# Minibinder interface with a bacterial NAD(P)-dependent dehydrogenase

This site asks a binder to do two chemical jobs at once: cover a greasy helical surface bordered by glutamates, and hydrogen-bond to the backbone of a β-strand. The target is a bacterial NAD(P)-dependent dehydrogenase sequence of the short-subunit alcohol dehydrogenase family.

Target sequence: MNIMKDKVALVTGAASGLGFATARAFAQAGASVVLADWKEQYVNAAAQLLKAEGFEILAIKCDVSDEKEVEQMVEKTVAEKLFSSLFISRRSTHMN

Starting binder, 76 residues: MMSEEEIGKRFAALFIRAARKEAKKRGVSPDELKSRLKRALLQSRDPEADLNIILAGMSEEALRAFREEAERILNQ

The predicted pose of the binder on its target:
Amino acid sequence: MNIMKDKVALVTGAASGLGFATARAFAQAGASVVLADWKEQYVNAAAQLLKAEGFEILAIKCDVSDEKEVEQMVEKTVAEKLFSSLFISRRSTHMN
Amino acid sequence: MMSEEEIGKRFAALFIRAARKEAKKRGVSPDELKSRLKRALLQSRDPEADLNIILAGMSEEALRAFREEAERILNQ
């Protein structure tokens, strides 16, 4: 059930019903999930729900029409989630 | 406003730029980062070489543009 282990899922529109369901499915499959939405209060609430289920979640307020906010979202996603996943391979993984 | 192709290209440039900036902070060589990004972003003949990031909500067109632009940046 961890087919998405070591993957990072960036979900925009994550405060919507469809976006939230998508994010939860990725988290259930083992991914670290970044929730992005311009509705800051709603995306933070969504993140709290998924964190309460034990999932690894990062919430980012982001207006995708604002170029600087998108850049900041990507930088935060990379720094906090993606960069380590690029190098996740200790000395032996059972499925190299 | 933006086409799916433009969205994909923009995200590729943003992710690679962010990864290079972070690698510099952490002292990871540009060559090692390039190798890891190519494996993570472009595709491998190996089934286990999946993308390390999933861009949920991107169309197939945007994802194709993302991969094409990432390849262009990393190879040029």

The binder lays two helices on the greasy surface and pairs a short strand with the target's. All structures and outcomes here are computed predictions, untested by experiment. Replacements are always in the binder, and each step is compared with the parent, the best design up to that point.

Step 1. E22→Q removes a charge in the first helix, where E22 rests against target A79 and F83. This may render the binder less potent than its parent, the starting design. Q22 keeps both contacts and adds target V78, but binder V28 and E32 lose touch with target F83 and F87. Those losses may outweigh the gain, and E22 stays.

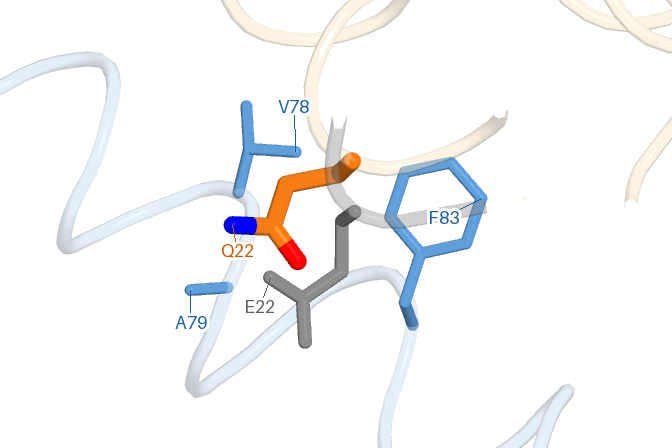
E22→Q beside target V78, A79 and F83, with the old side chain gray, the new one orange and target residues blue. These views use one predicted model apiece and draw its polar contacts as dashes; some don't hold up in repeat predictions, and the text doesn't count them.

Step 2. A19→F enlarges a first-helix residue that only grazes target V78 and F83. The replacement makes predicted binding much stronger. F19 sits against target V78, L82, F83 and L86, probably filling a hydrophobic hollow that a methyl group leaves open. This design becomes the parent.

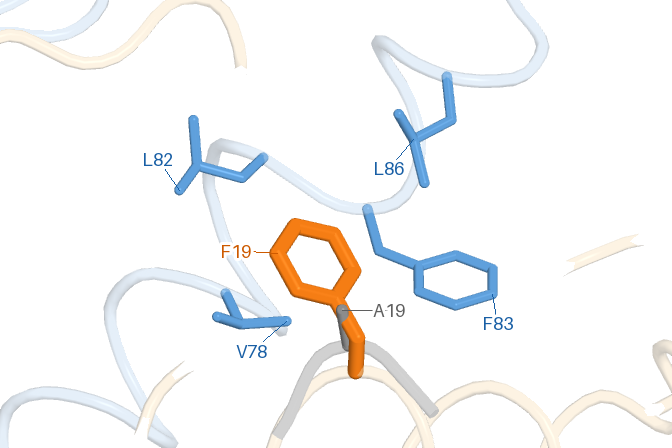
A19→F with target V78, L82, F83 and L86.

Step 3. F15→N and N52→S are made together. F15, in the first helix, covers target V74, V78 and L82, while loop residue N52 shares a backbone hydrogen bond with target V8. Judged against the parent, the pair confers diminished binding in the model. N15 hardly reaches the hydrophobic patch and S52 loses the backbone bond, so either could be responsible. Both are dropped.

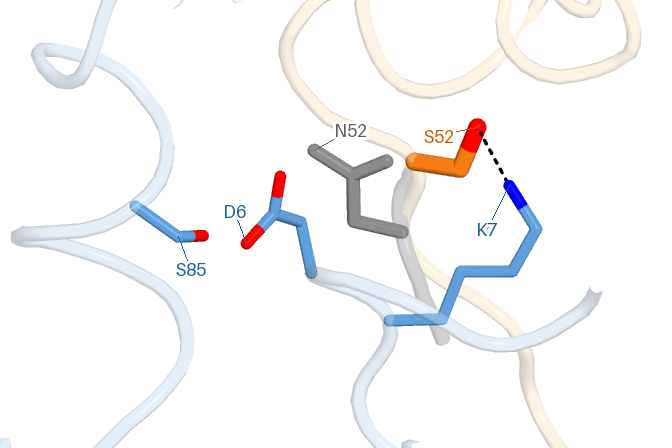
N52→S with target D6, K7 and S85.

Step 4. E48→Y and N52→D alter the loop before the binder's strand, where E48 brushes target K7 and N52 bonds to target V8. Relative to the parent, they weaken the predicted association. Y48 finds no steady partner, while D52 makes backbone bonds with target V8 and L10. The binder shifts, its first helix gaining contact with target V64 and S65 and losing the salt bridge from binder R10 to target E67. The cause is unresolved, and the parent stands.

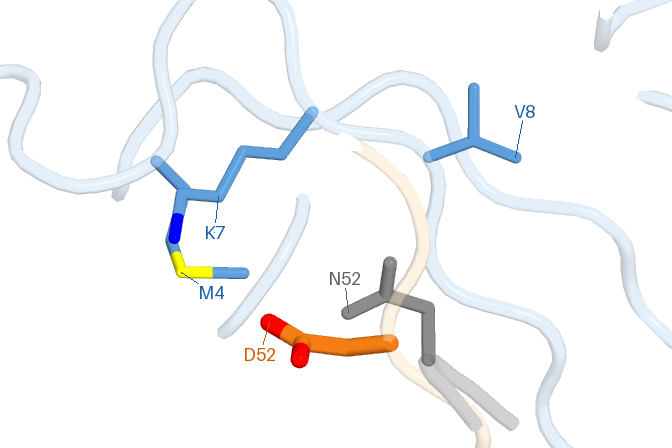
N52→D with target M4, K7 and V8, the old binder overlaid on the new pose.

Step 5. The replacements are A18→L, where the first helix meets target V74, E75 and V78, and E32→N, at a second-helix position skimming target F87. The predicted hold on the target is far looser. L18 loses target V78 despite its size, and N32 has no lasting contact. Leucine may be too bulky where the helices meet, though it is not tested alone. Neither is kept.

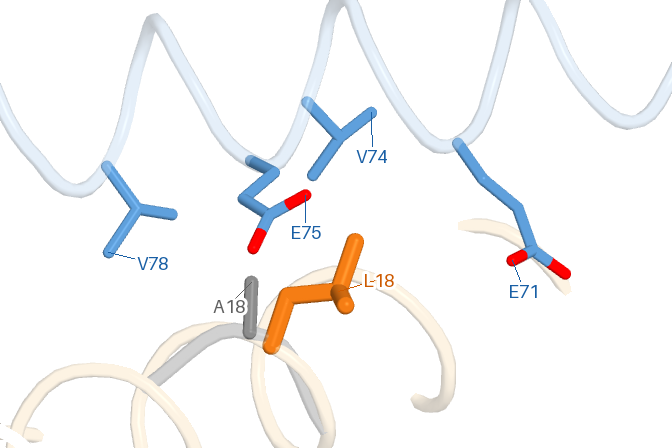
A18→L with target E71, V74, E75 and V78.

Step 6. E22→D and R26→Y replace two first-helix residues lying on target F83, of which R26 also hydrogen-bonds to the backbone of target A79. The modelled interface is likely worse than the parent's. D22 retains the glutamate's contacts, and Y26 lies on target F83 and I88 without the hydrogen bond. Losing that polar anchor may contribute, as may shortening residue 22. Both are discarded.

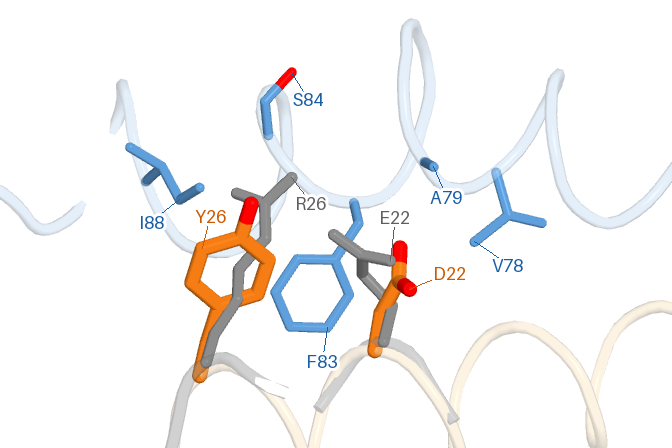
E22→D and R26→Y with target V78, A79, F83, S84 and I88.

Step 7. E22→V is paired with A49→P. E22 touches target A79 and F83, while loop residue A49 has no regular partner. The pair may render the binder less potent than the parent. V22 meets target E75 and V78 instead, P49 just reaches target K7, and the binder shifts much as in step 4. Leaving target F83 could be costly, but proline may also disturb the loop. The parent is retained.

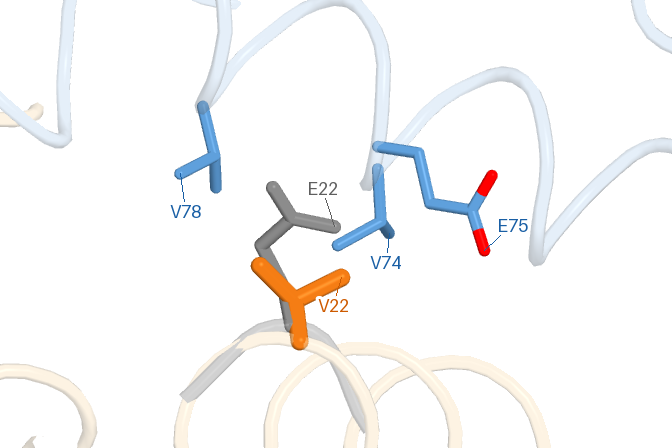
E22→V with target V74, E75 and V78, the old binder overlaid on the new pose.

Step 8. F19→L replaces the ring lying among target V78, L82, F83 and L86. Predicted binding is essentially no different. L19 contacts target V74, F83 and F87 in a shifted pose, suggesting that hydrophobic bulk matters more here than aromaticity. The shift resembles those in steps 4 and 7, so it need not be harmful in itself. F19 stays.

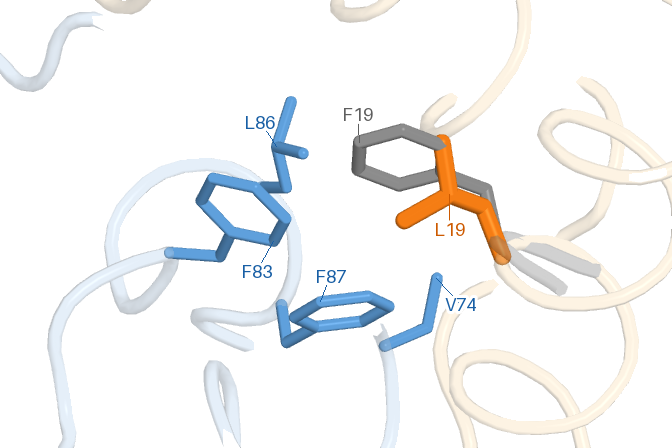
F19→L with target V74, F83, L86 and F87, the old binder overlaid on the new pose.

Step 9. E22→F puts a ring beside target A79 and F83. A56→F adds another just past the binder's strand, where A56 bonds to the backbone of target L10 and touches target V11 and F26. Judged against the parent, they confer greatly diminished predicted binding. F22 adds target V78, and F56 adds target T22 and backbone bonding to target T12, but binder R26 loses its bond to target A79. That loss may matter, although the contacts do not explain so large a drop. Neither is kept.

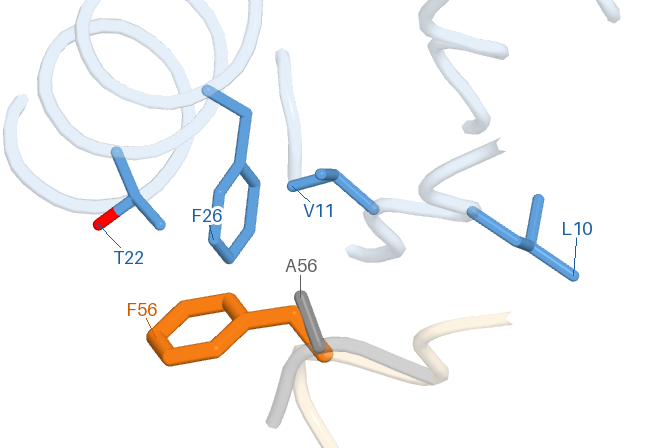
A56→F with target L10, V11, T22 and F26.

Step 10. I53→V trims a strand residue that rests on target L82. Relative to the parent, this leaves the predicted association about the same. V53 still reaches target L82, and, being β-branched like isoleucine, probably suits the strand equally well. I53 remains.

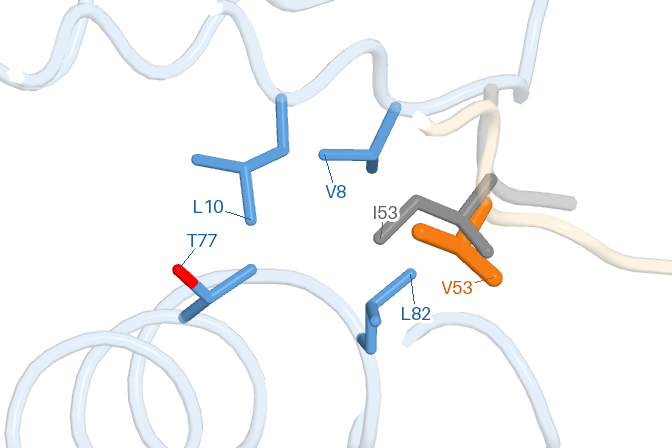
I53→V with target V8, L10, T77 and L82.

Step 11. F11→M replaces a first-helix ring lying on target V70, M73 and V74, and L42→R replaces a second-helix residue with no steady target contact. The predicted hold becomes tighter. M11 only brushes target V70 and V74, and R42 has no stable partner, but binder L33 gains target F83 and binder N52 hydrogen-bonds to target S85. The benefit may be indirect and cannot be assigned to either replacement. This design becomes the parent.

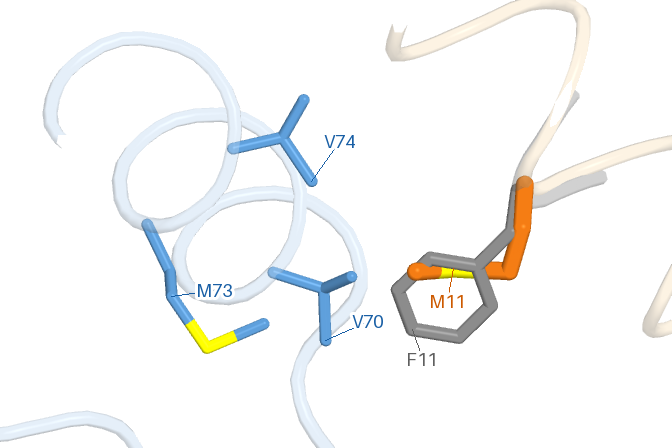
F11→M with target V70, M73 and V74.

Step 12. L14→H introduces a polar ring where the first helix touches target E71 and V74. The modelled interface is likely on a par with the parent's. H14 keeps both contacts and hydrogen-bonds to target E67, a gain perhaps offset by the cost of shedding water. L14 stays.

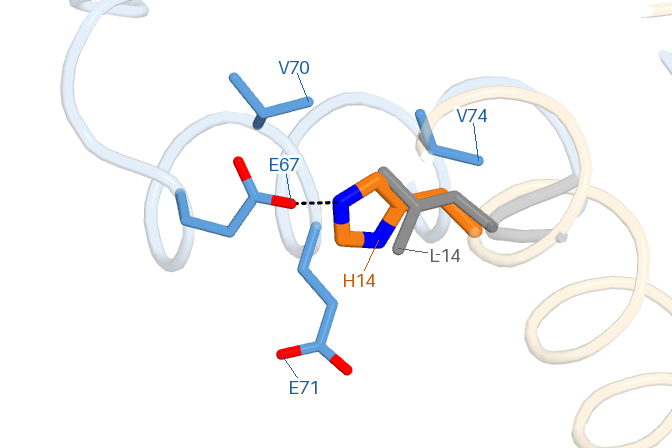
L14→H with target E67, V70, E71 and V74.

Step 13. I53→Y enlarges the strand residue lying against target V8 and L82. This may render the binder less potent than the parent. Y53 keeps target L82 but loses target V8, and binder N52 loses its bond to target S85. Since valine is tolerated, the position seems to prefer a compact side chain. I53 is retained.

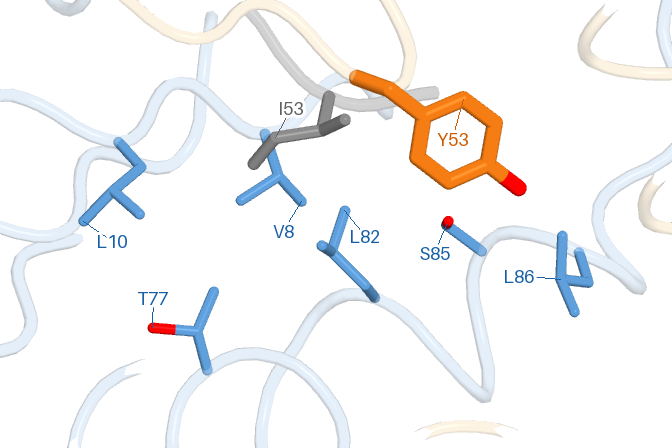
I53→Y with target V8, L10, T77, L82, S85 and L86.

Step 14. R10→K and E22→R alter the first helix, where R10 forms a salt bridge with target E67 and E22 touches target A79 and F83. They make predicted binding much weaker. Both new residues keep those contacts, but binder R26, L33 and R36 lose their links to target A79, F83 and L86, respectively. R22 may repel binder R26 one turn away, whereas glutamate could steady it. That would fit every replacement tried at 22, though only glutamine is tested alone. Both replacements are dropped.

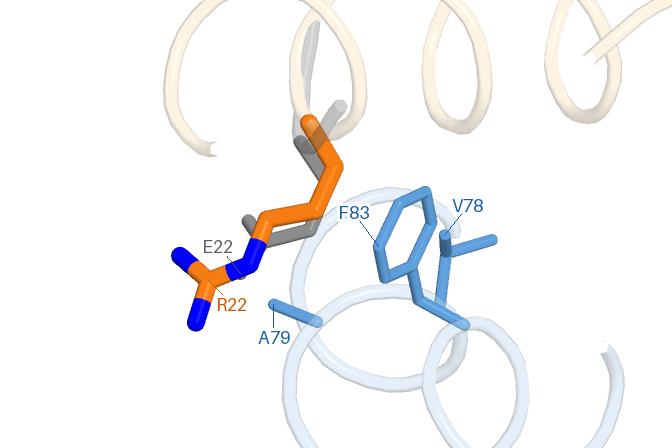
E22→R with target V78, A79 and F83.

Step 15. E32→D shortens the second-helix residue that skims target F87. The predicted hold is neither noticeably tighter nor looser. D32 makes the same marginal contact, so length probably counts for little here. E32 stays.

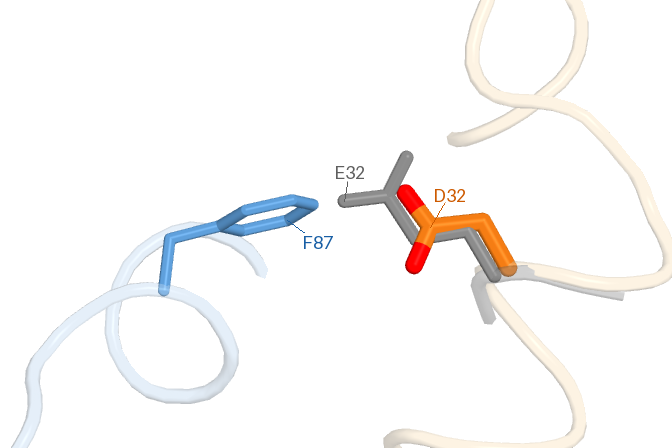
E32→D with target F87.

Step 16. N52→E replaces the loop residue that hydrogen-bonds to target S85 and the backbone of target V8. The modelled interface is likely worse than the parent's. E52 keeps the backbone bond and gains a salt bridge with target K7, but the S85 bond disappears and binder L33 leaves target F83. An exposed ion pair may not repay those losses. N52 is retained.

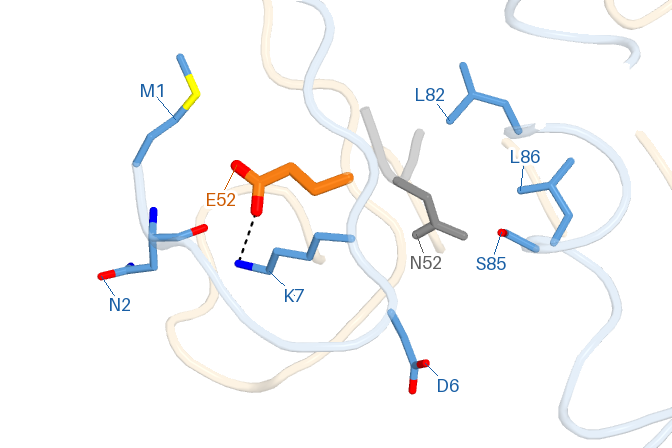
N52→E with target M1, N2, D6, K7, L82, S85 and L86.

The best design overall comes from step 11 and carries F11→M, A19→F and L42→R. It is predicted to bind far better than the starting design, with a confidently modelled interface.

Final binder: MMSEEEIGKRMAALFIRAFRKEAKKRGVSPDELKSRLKRALRQSRDPEADLNIILAGMSEEALRAFREEAERILNQ

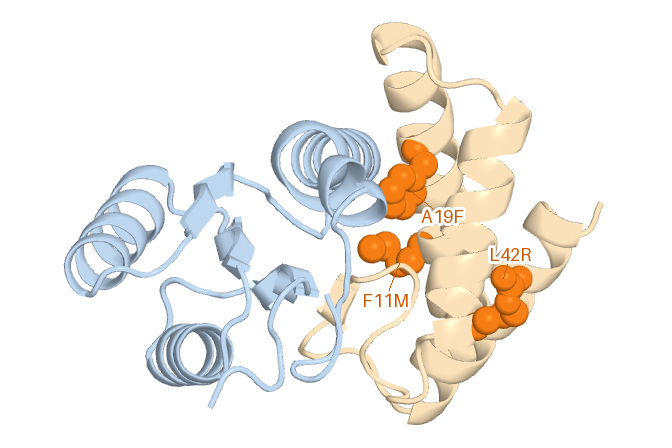
The final complex, with the target pale blue, the binder pale orange and side chains that differ from the start as orange spheres.

The predictions favor hydrophobic cover for target V74, V78, L82, F83 and L86. The clearest gain comes from phenylalanine at binder position 19, where leucine does about as well. Binder F15 and a small A18 complete this core, though both are only replaced alongside other residues. Binder V28, L33, R36 and L37 cover the end of the patch around target F83, L86 and F87.

At the rim, binder R10, R17 and K21 supply positive partners for target E67, E71 and E75. The models also favor keeping binder E22 beside R26, which bonds to the backbone of target A79. Along the strand, they favor backbone pairing of binder N52, I54 and A56 with target V8 and L10, with asparagine at 52 and isoleucine or valine at 53.

The predictions argue against replacing binder E22 or N52, against tyrosine at 53 and, less certainly, against a small polar residue at 15 or added bulk at 18 and 56. Extra contacts or a new salt bridge do not ensure stronger predicted binding, especially when existing contacts are lost in exchange.